# Reading a minibinder interface on an NTF2-like protein

A phenylalanine faces outward from a β-sheet, with valines and a leucine nearby and charged side chains around the edges. This is the site on our target, a nuclear transport factor 2 (NTF2) family protein from Burkholderiales, and the binder is a helical miniprotein of 63 residues.

Target sequence: MTEKEAVALLQRFSEGWNRHDVDGLMACMSPDCTYHAAAGAEKEGQSFHGEAAVRDAFVSIFEKFPDAQWRNSVHVALGNRGFSEWLFTATDRSTNSAVAVHGVDVFVLKDGKIAVKDTFRKQVLRV

Starting binder: MSYLEKIYKKLEKMVKKLKTLRELVRYFLENYGFGPKAPDLPREDIIEILKFVLELDYERQKQ

In silico complex, binder last:
Amino acid sequence: MTEKEAVALLQRFSEGWNRHDVDGLMACMSPDCTYHAAAGAEKEGQSFHGEAAVRDAFVSIFEKFPDAQWRNSVHVALGNRGFSEWLFTATDRSTNSAVAVHGVDVFVLKDGKIAVKDTFRKQVLRV
Amino acid sequence: MSYLEKIYKKLEKMVKKLKTLRELVRYFLENYGFGPKAPDLPREDIIEILKFVLELDYERQKQ
Repeated sequence: MTEKEAVALLQRFSEGWNRHDVDGLMACMSPDCTYHAAAGAEKEGQSFHGEAAVRDAFVSIFEKFPDAQWRNSVHVALGNRGFSEWLFTATDRSTNSAVAVHGVDVFVLKDGKIAVKDTFRKQVLRV
Repeated sequence: MSYLEKIYKKLEKMVKKLKTLRELVRYFLENYGFGPKAPDLPREDIIEILKFVLELDYERQKQ
């Protein structure tokens, strides 16, 4: 996969996130994909392995943040790696509080798809 | 030496110790980008440093 093709994949993935298109998101993920979420009990956040678990994790994000947007995204790829950098904006449904936070996804790419999505969000002194 | 040059130099040392892209990116973001004690870097600099991190990882994969 060329650098241009990889960036196009990351752009399509980002557009899927902004449309809340779970099927479009999973079409970009490899069959043996891994998602490392920004939040969770472990130091690296919670991890989800395989299409079913990753799909459920993505669905849960849209349920919690029904107006979520990843704004002004930048996509970069080199070899079989890449990243996206964005401003995440949303209303947390459980608290009715506004969220605006910078973040980065780091990707491992395989066979024209995303094998790993590893998410980092800006933090202060707590999660 | 500029703060960017200091960060680049540190990352060049860390790529020898942190064997995966994930470890290297986490190190950078926790200490310089998004961590609770990280300095407030401009978005443009975070992007450029992440490009540098990808380059470091790419070059070591070729070996």

All structures and effects described here come from computational assessment of the interface, with nothing measured in the laboratory.

The binder's helix 3 lies across that phenylalanine, target Phe83, while helix 2 covers target Val106 and Phe120. Each trial makes substitutions in the working design, meaning the best binder so far. Residues belong to the binder unless marked as the target's.

## Trial 1: R26Y, K51L, Y58W

Arg26 in helix 2 rests on target Phe120. In helix 3, Lys51 meets target Val76 and Phe83, and Tyr58 meets target Leu78 and Gly79. What happens when all three become more hydrophobic?

Result: The combination is predicted to be damaging and is dropped. Tyr26 keeps its partner, but Leu51 only grazes the sheet and Trp58 loses target Leu78. Poorer fit may outweigh the added hydrophobicity.

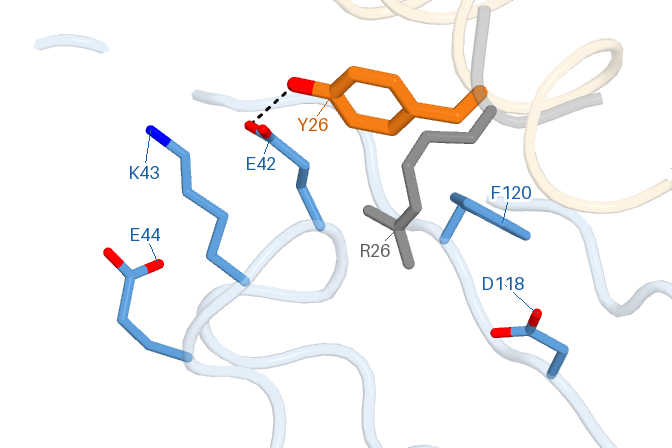
R26Y near target Glu44, Asp118 and Phe120, with the old side chain gray, the new one orange and target residues blue. These views use one predicted model apiece and draw its polar contacts as dashes; the description keeps to bonds found in a majority of the models.

## Trial 2: P36S, R43H, D57W

Pro36, in a loop, touches target Leu125. In helix 3, Arg43 hydrogen-bonds to the backbone of target Asn72 and Glu85 and forms a salt bridge with the latter, while Asp57 pairs with target Arg81. How do serine, histidine and tryptophan compare?

Result: They are predicted to be severely damaging, and the starting binder stays. No reliable bound arrangement emerges, possibly because charge pairs disappear at both ends of the helix's footprint.

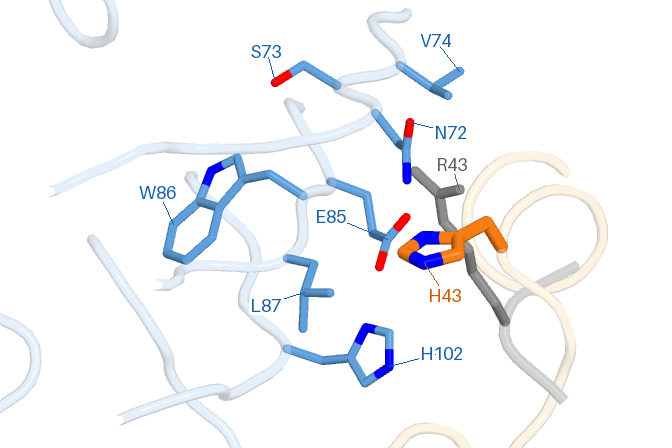
R43H beside target Asn72, Glu85 and His102.

## Trial 3: F34Q

Phe34, at the end of helix 2, nestles among target His102, Gly103, Val104, Phe120, Arg121 and Lys122, and its backbone hydrogen-bonds to that of target Gln123. What does glutamine do here?

Result: This single substitution is predicted to be highly damaging, so Phe34 remains. Gln34 holds only target Lys122, and Ile47 loses target Phe83. A flexible, polar side chain probably cannot fill the space as a flat, nonpolar ring does.

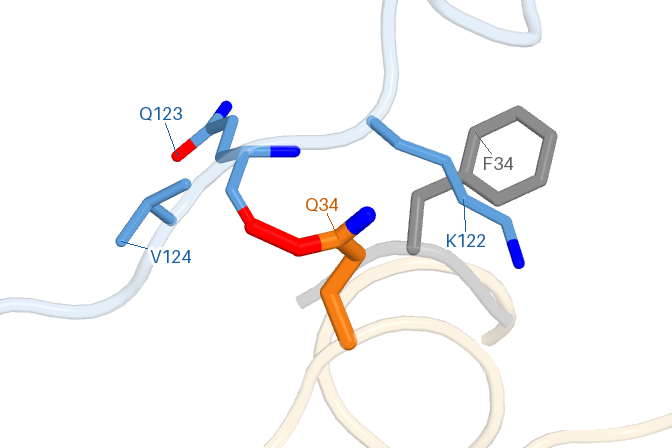
F34Q near target Lys122, Gln123 and Val124, with the old binder laid onto the new pose.

## Trial 4: R22D, K51M, Y58K

Arg22 in helix 2 lies against target His36 and forms a salt bridge with target Asp118. Lys51 and Tyr58 cover target Val76, Phe83, Leu78 and Gly79. What follows from changing the charge at each position?

Result: The predicted effect is severely damaging, and the set is discarded. The binder cannot be placed with confidence. Repulsion between Asp22 and target Asp118 is one plausible contributor, and loss of the Tyr58 ring is another.

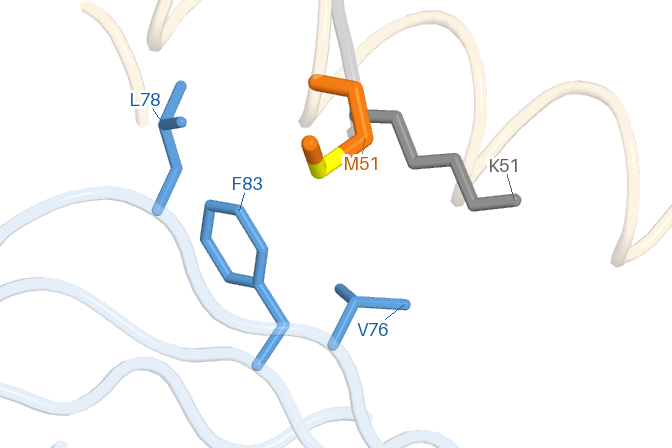
K51M beside target Val76, Leu78 and Phe83.

## Trial 5: R22G, D40Q, L54A

Arg22 pairs with target Asp118, and the loop residue Asp40 with target Lys122. Leu54 in helix 3 sits on target Leu78, Gly82 and Phe83. How does the binder respond to glycine, glutamine and alanine?

Result: Together they are predicted to be very damaging, and none is kept. The binding geometry becomes uncertain, perhaps because salt bridges and hydrophobic bulk go at once. Glycine may also loosen helix 2.

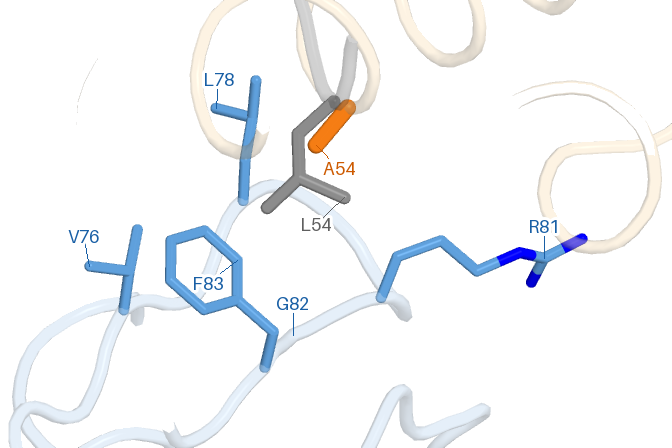
L54A near target Leu78, Gly82 and Phe83, with the variant laid onto the earlier design's pose.

## Trial 6: Q61D

Gln61, near the end of helix 3, only brushes target Asn80 and Arg81. Does a shorter, negatively charged side chain make a difference?

Result: The substitution is predicted to be advantageous and enters the working design. Asp61 forms a salt bridge with target Arg81, and Tyr58 now leans on that arginine too. The complementary charge probably steadies the arginine where neighbouring binder residues can reach it.

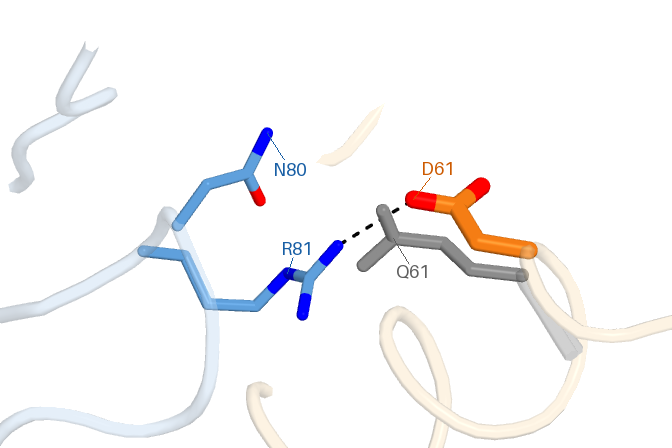
Q61D beside target Asn80 and Arg81.

## Trial 7: L21I, R43S, L54A

Leu21 in helix 2 touches target Val106, and Arg43 engages target Asn72 and Glu85. Leu54 now covers target Leu78, Arg81, Gly82 and Phe83. What if the first is reshaped and the others shortened?

Result: This variant is predicted to be strongly damaging and is set aside. Ile21 shifts to target Arg81, Ser43 keeps just a hydrogen bond to target Glu85, and Ala54 reaches only target Leu78 and Phe83. Lys51 also lifts off the sheet. Small gains elsewhere apparently cannot make up for the thinner interface.

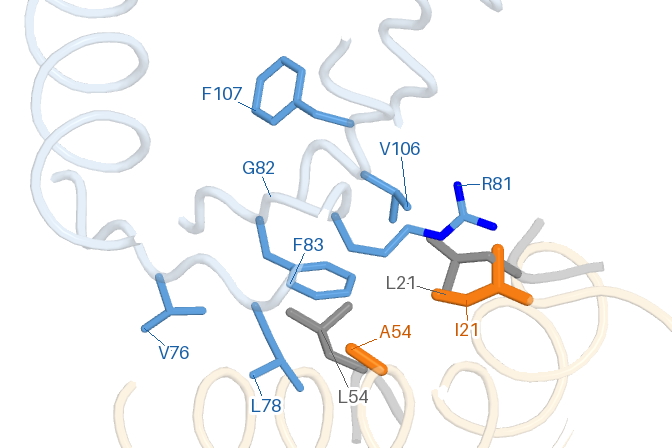
L54A and L21I among target Leu78, Arg81, Phe83 and Val106.

## Trial 8: D61H

Asp61 forms a salt bridge with target Arg81. How does histidine fare in its place?

Result: Histidine is predicted to be damaging, so Asp61 stays. His61 makes no lasting contact, and Leu54 and Tyr58 both lose target Arg81. Since neither glutamine nor histidine matches aspartate, negative charge is the likely asset here.

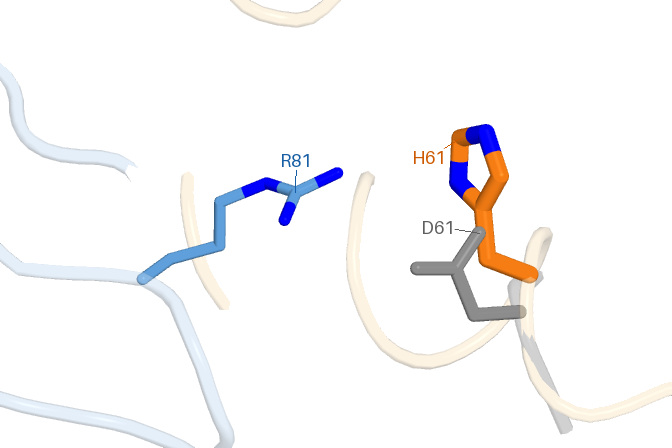
D61H beside target Arg81.

## Trial 9: L21I, D40E, L50V

Leu21 meets target Val106, Asp40 pairs with target Lys122, and Leu50 in helix 3 lies on target Phe83 and Val104. What comes of a chemically conservative substitution at each?

Result: The trio is predicted to be severely damaging and goes no further. No dependable model of the complex is available to explain why. Isoleucine and valine branch close to the backbone, which may suit these helices and their packing less well than leucine.

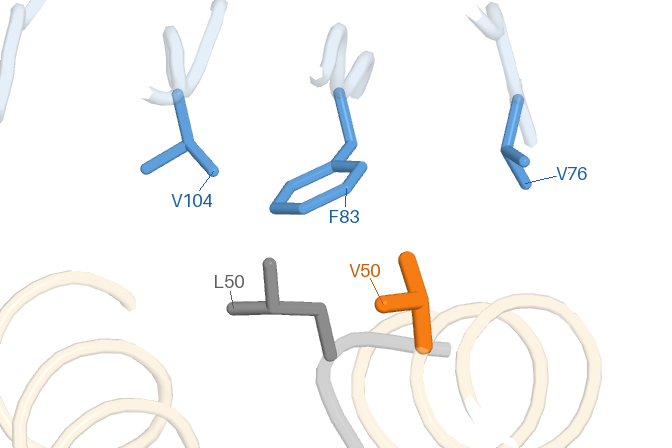
L50V near target Val76, Phe83 and Val104.

## Trial 10: D40E, L50W, L54K

Asp40 faces target Lys122, while Leu50 and Leu54 share target Phe83. How does the site receive a longer acid, a large ring and a lysine?

Result: Predicted to be highly damaging, these substitutions leave the binder without a clear placement and are rejected. Trp50 may crowd the sheet, and Lys54 would bring positive charge onto a nonpolar patch beside target Arg81.

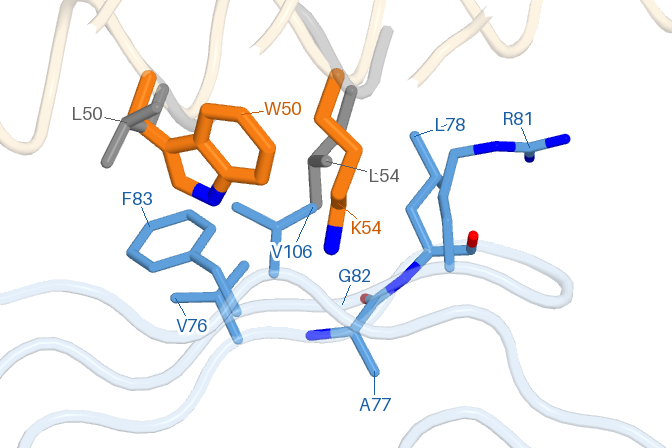
L54K and L50W near target Leu78, Arg81 and Phe83, with the variant overlaid on the earlier design's pose.

## Trial 11: I47T

Ile47 in helix 3 contacts target Val74, Phe83 and Glu85. What changes with threonine, which is similarly branched but smaller and polar?

Result: Threonine is predicted to be tolerated, with essentially no change, and the working design keeps Ile47. Thr47 loses target Val74 but stays on target Phe83 and hydrogen-bonds to target Glu85. The new bond may offset the lost packing.

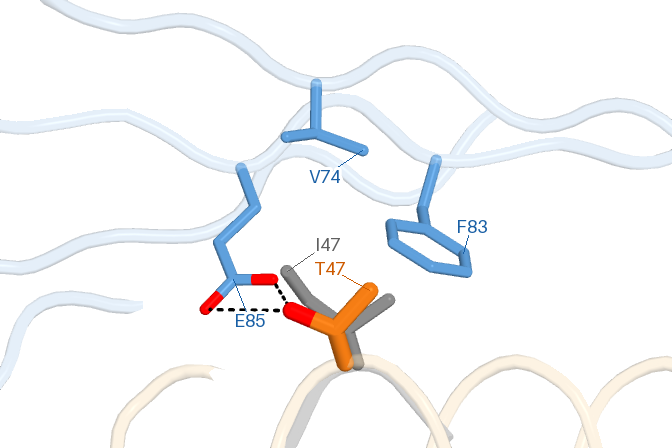
I47T beside target Val74, Phe83 and Glu85.

## Trial 12: R26K, L50R, Y58W

Arg26 rests on target Phe120, Leu50 on target Phe83 and Val104, and Tyr58 on target Leu78, Gly79 and Arg81. Where do lysine, arginine and tryptophan take the design?

Result: The change is predicted to be very damaging and is not adopted. The bound position is unresolved. Burying the charge of Arg50 against nonpolar residues is a likely cost, although this trial does not isolate it.

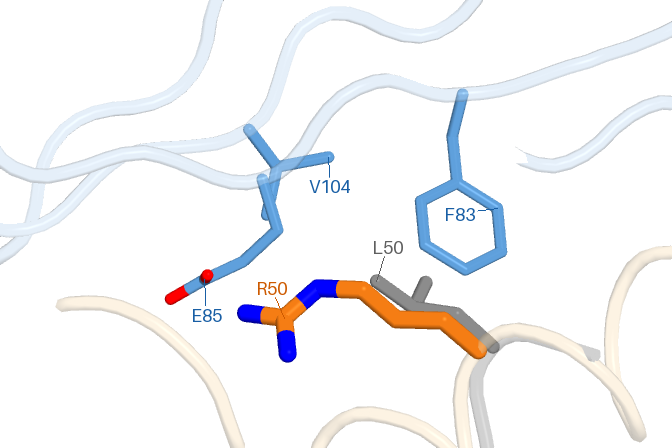
L50R near target Phe83, Glu85 and Val104, with the variant laid onto the earlier design's pose.

## Trial 13: R43K

Arg43 lies against target Asn72 and Glu85, hydrogen-bonds to their backbones and pairs with the glutamate's charge. What is the effect of a different positive side chain?

Result: Lysine is predicted to be damaging, so arginine remains. Lys43 preserves the salt bridge and the bond to target Asn72, but loses its packing there and the backbone bond to target Glu85. Arg22 and Arg26 meanwhile pick up target Glu44. Arginine's broad guanidinium group seems to supply more than charge alone.

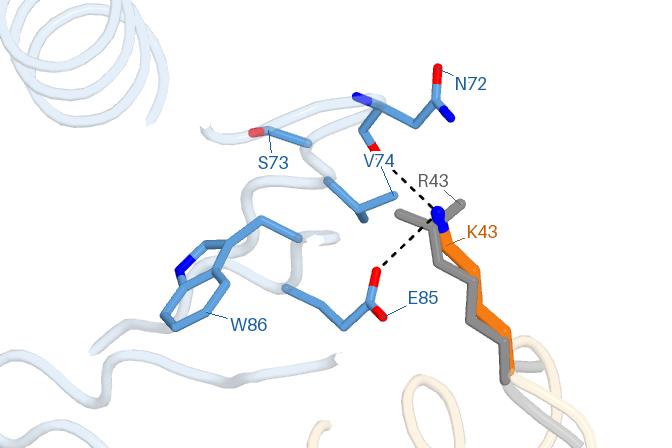
R43K beside target Asn72, Val74 and Glu85.

## Trial 14: R26Q, L29I, F34H

Arg26, Leu29 and Phe34 of helix 2 all touch target Phe120, and Phe34 also spans the neighbouring strand around target Gly103. How do glutamine, isoleucine and histidine perform?

Result: They are predicted to be strongly damaging, and the working design stands. Gln26 scarcely reaches target Phe120, though Ile29 still meets it. His34 hydrogen-bonds to target Glu85 but lies only against target His102 and Lys122. A polar ring may fit poorly here, but any of the substitutions could contribute.

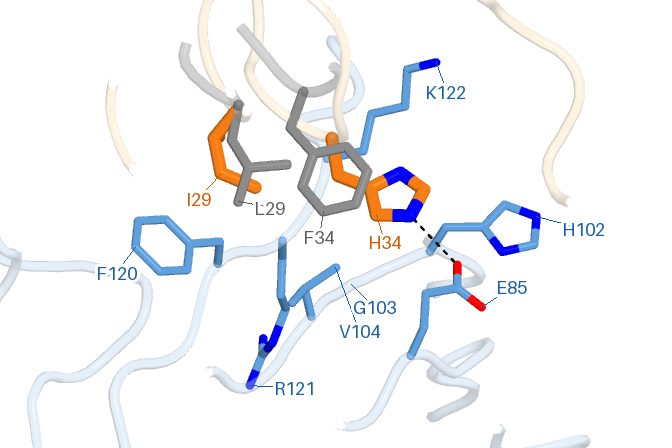
F34H and L29I among target Glu85, His102, Phe120 and Lys122.

## Trial 15: R43D, I47Y, L50S

Along helix 3, Arg43 pairs with target Glu85, Ile47 touches target Val74, Phe83 and Glu85, and Leu50 meets target Phe83 and Val104. What do an acid, an aromatic ring and a serine bring?

Result: This set is predicted to be severely damaging and is abandoned. It yields no trustworthy complex. Asp43 may repel target Glu85, while Ser50 would leave nonpolar surface poorly covered.

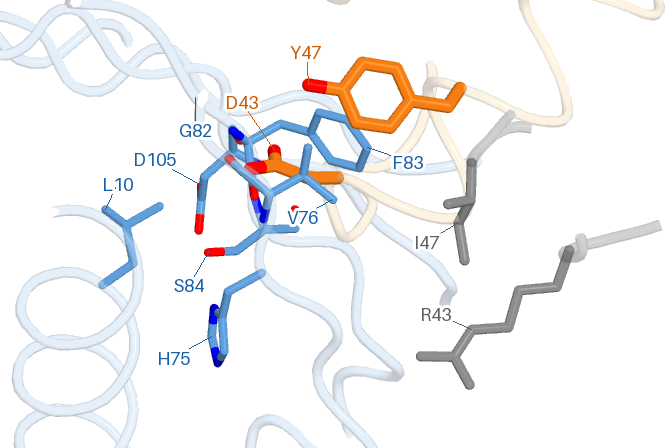
R43D and I47Y with target His75, Val76 and Phe83, the variant superimposed on the earlier design's pose.

## Trial 16: R26K

Arg26 lies against the ring of target Phe120. What does lysine do when it is the only substitution?

Result: The swap is predicted to be tolerated and about neutral, so it is not carried forward. Lys26 meets the same ring, suggesting that either long side chain can provide this contact.

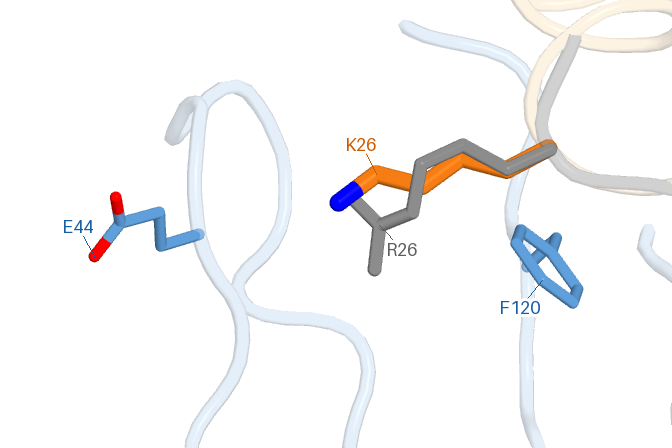
R26K beside target Glu44 and Phe120.

## Trial 17: R26H, L29W, L54Q

Arg26 and Leu29 share target Phe120, and Leu54 covers the patch around target Leu78 and Phe83. What happens with rings at the first two positions and an amide at the third?

Result: The outcome is predicted to be highly damaging, and nothing is retained. How this variant would sit is unclear. Trp29 may be too bulky, and Gln54 too polar for its surroundings.

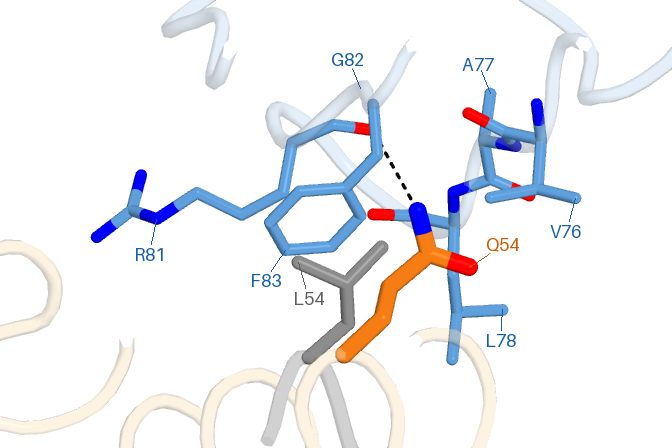
L54Q near target Leu78, Arg81 and Phe83.

## Trial 18: L29I

Leu29 presses on target Phe120. Does it matter if its isomer, isoleucine, takes over?

Result: Even this small substitution is predicted to be severely damaging, so Leu29 stays. Ile29 still touches target Phe120, while Leu54 loses target Leu78. The contacts do not explain so large an effect, though altered branching might shift the helices. L29I could therefore account for much of the loss in trial 14.

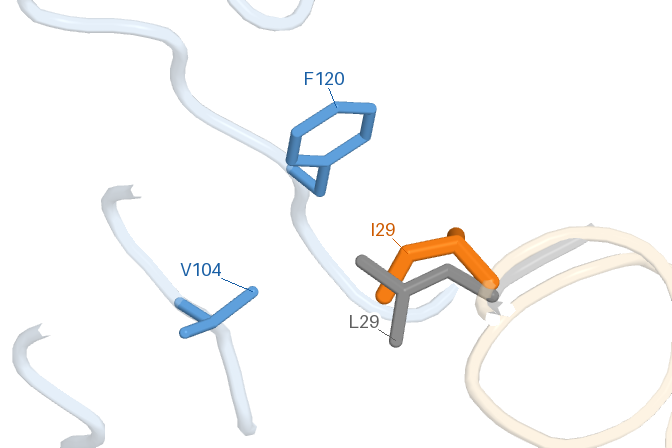
L29I beside target Val104 and Phe120.

## Trial 19: V25A, R26K, E30D

In helix 2, Val25 touches target Val106 and Phe120, Arg26 touches target Phe120, and Glu30 has no stable partner on the target. What if each becomes smaller?

Result: The combination is predicted to be advantageous, and all three substitutions join the working design. Ala25 keeps only target Val106, Lys26 stays on target Phe120, and Asp30 just skims that ring. The contacts offer no clear explanation. Alanine favors helices and might let this one settle more comfortably, but neither V25A nor E30D is tested alone.

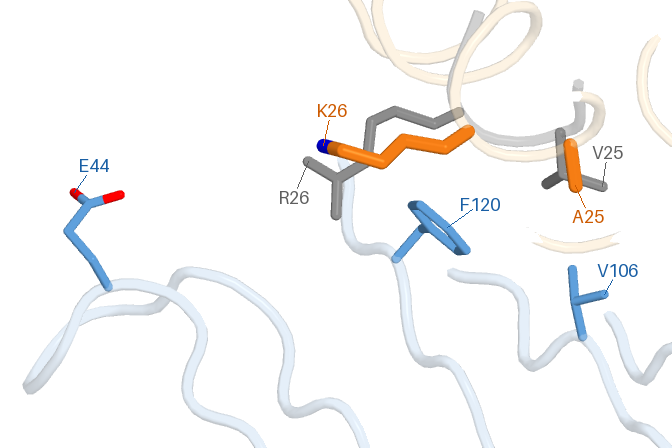
R26K and V25A near target Glu44, Val106 and Phe120.

## What the target wants from a binder

The best design carries V25A, R26K, E30D and Q61D. Together they are predicted to be strongly advantageous over the start, and the interface is modelled with confidence.

Final binder: MSYLEKIYKKLEKMVKKLKTLRELAKYFLDNYGFGPKAPDLPREDIIEILKFVLELDYERDKQ

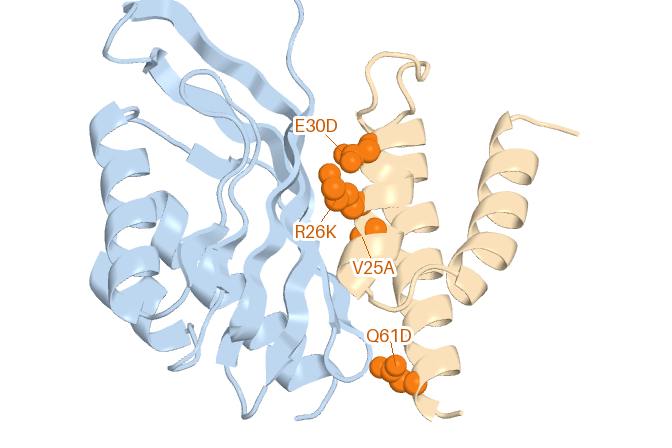
The whole final complex, with the target pale blue, the binder pale orange and side chains that differ from the start as orange spheres.

The predictions favor a closely fitted nonpolar centre. Phe34 supplies an aromatic ring between the strands bearing target Val104 and Phe120, and position 29 prefers leucine to isoleucine. Leu50 and Leu54 cover target Phe83, although the evidence for them comes only from combined substitutions.

Around that centre, the predictions favor complementary charges: arginine at 43 for target Glu85 and aspartate at 61 for target Arg81. Arg22, Asp40 and Asp57 pair with target Asp118, Lys122 and Arg81 respectively, but none is tested separately. There is some freedom elsewhere, since position 47 accepts threonine, 26 accepts lysine, and 25 accepts alanine in the company of Lys26 and Asp30.

The computed outcomes argue against making position 34 polar or giving up the salt bridges. They also disfavor every tested combination that puts a smaller, bulkier, polar or charged residue at 50 or 54. Even a conservative substitution deserves checking, because side-chain shape appears to matter here as much as chemical class.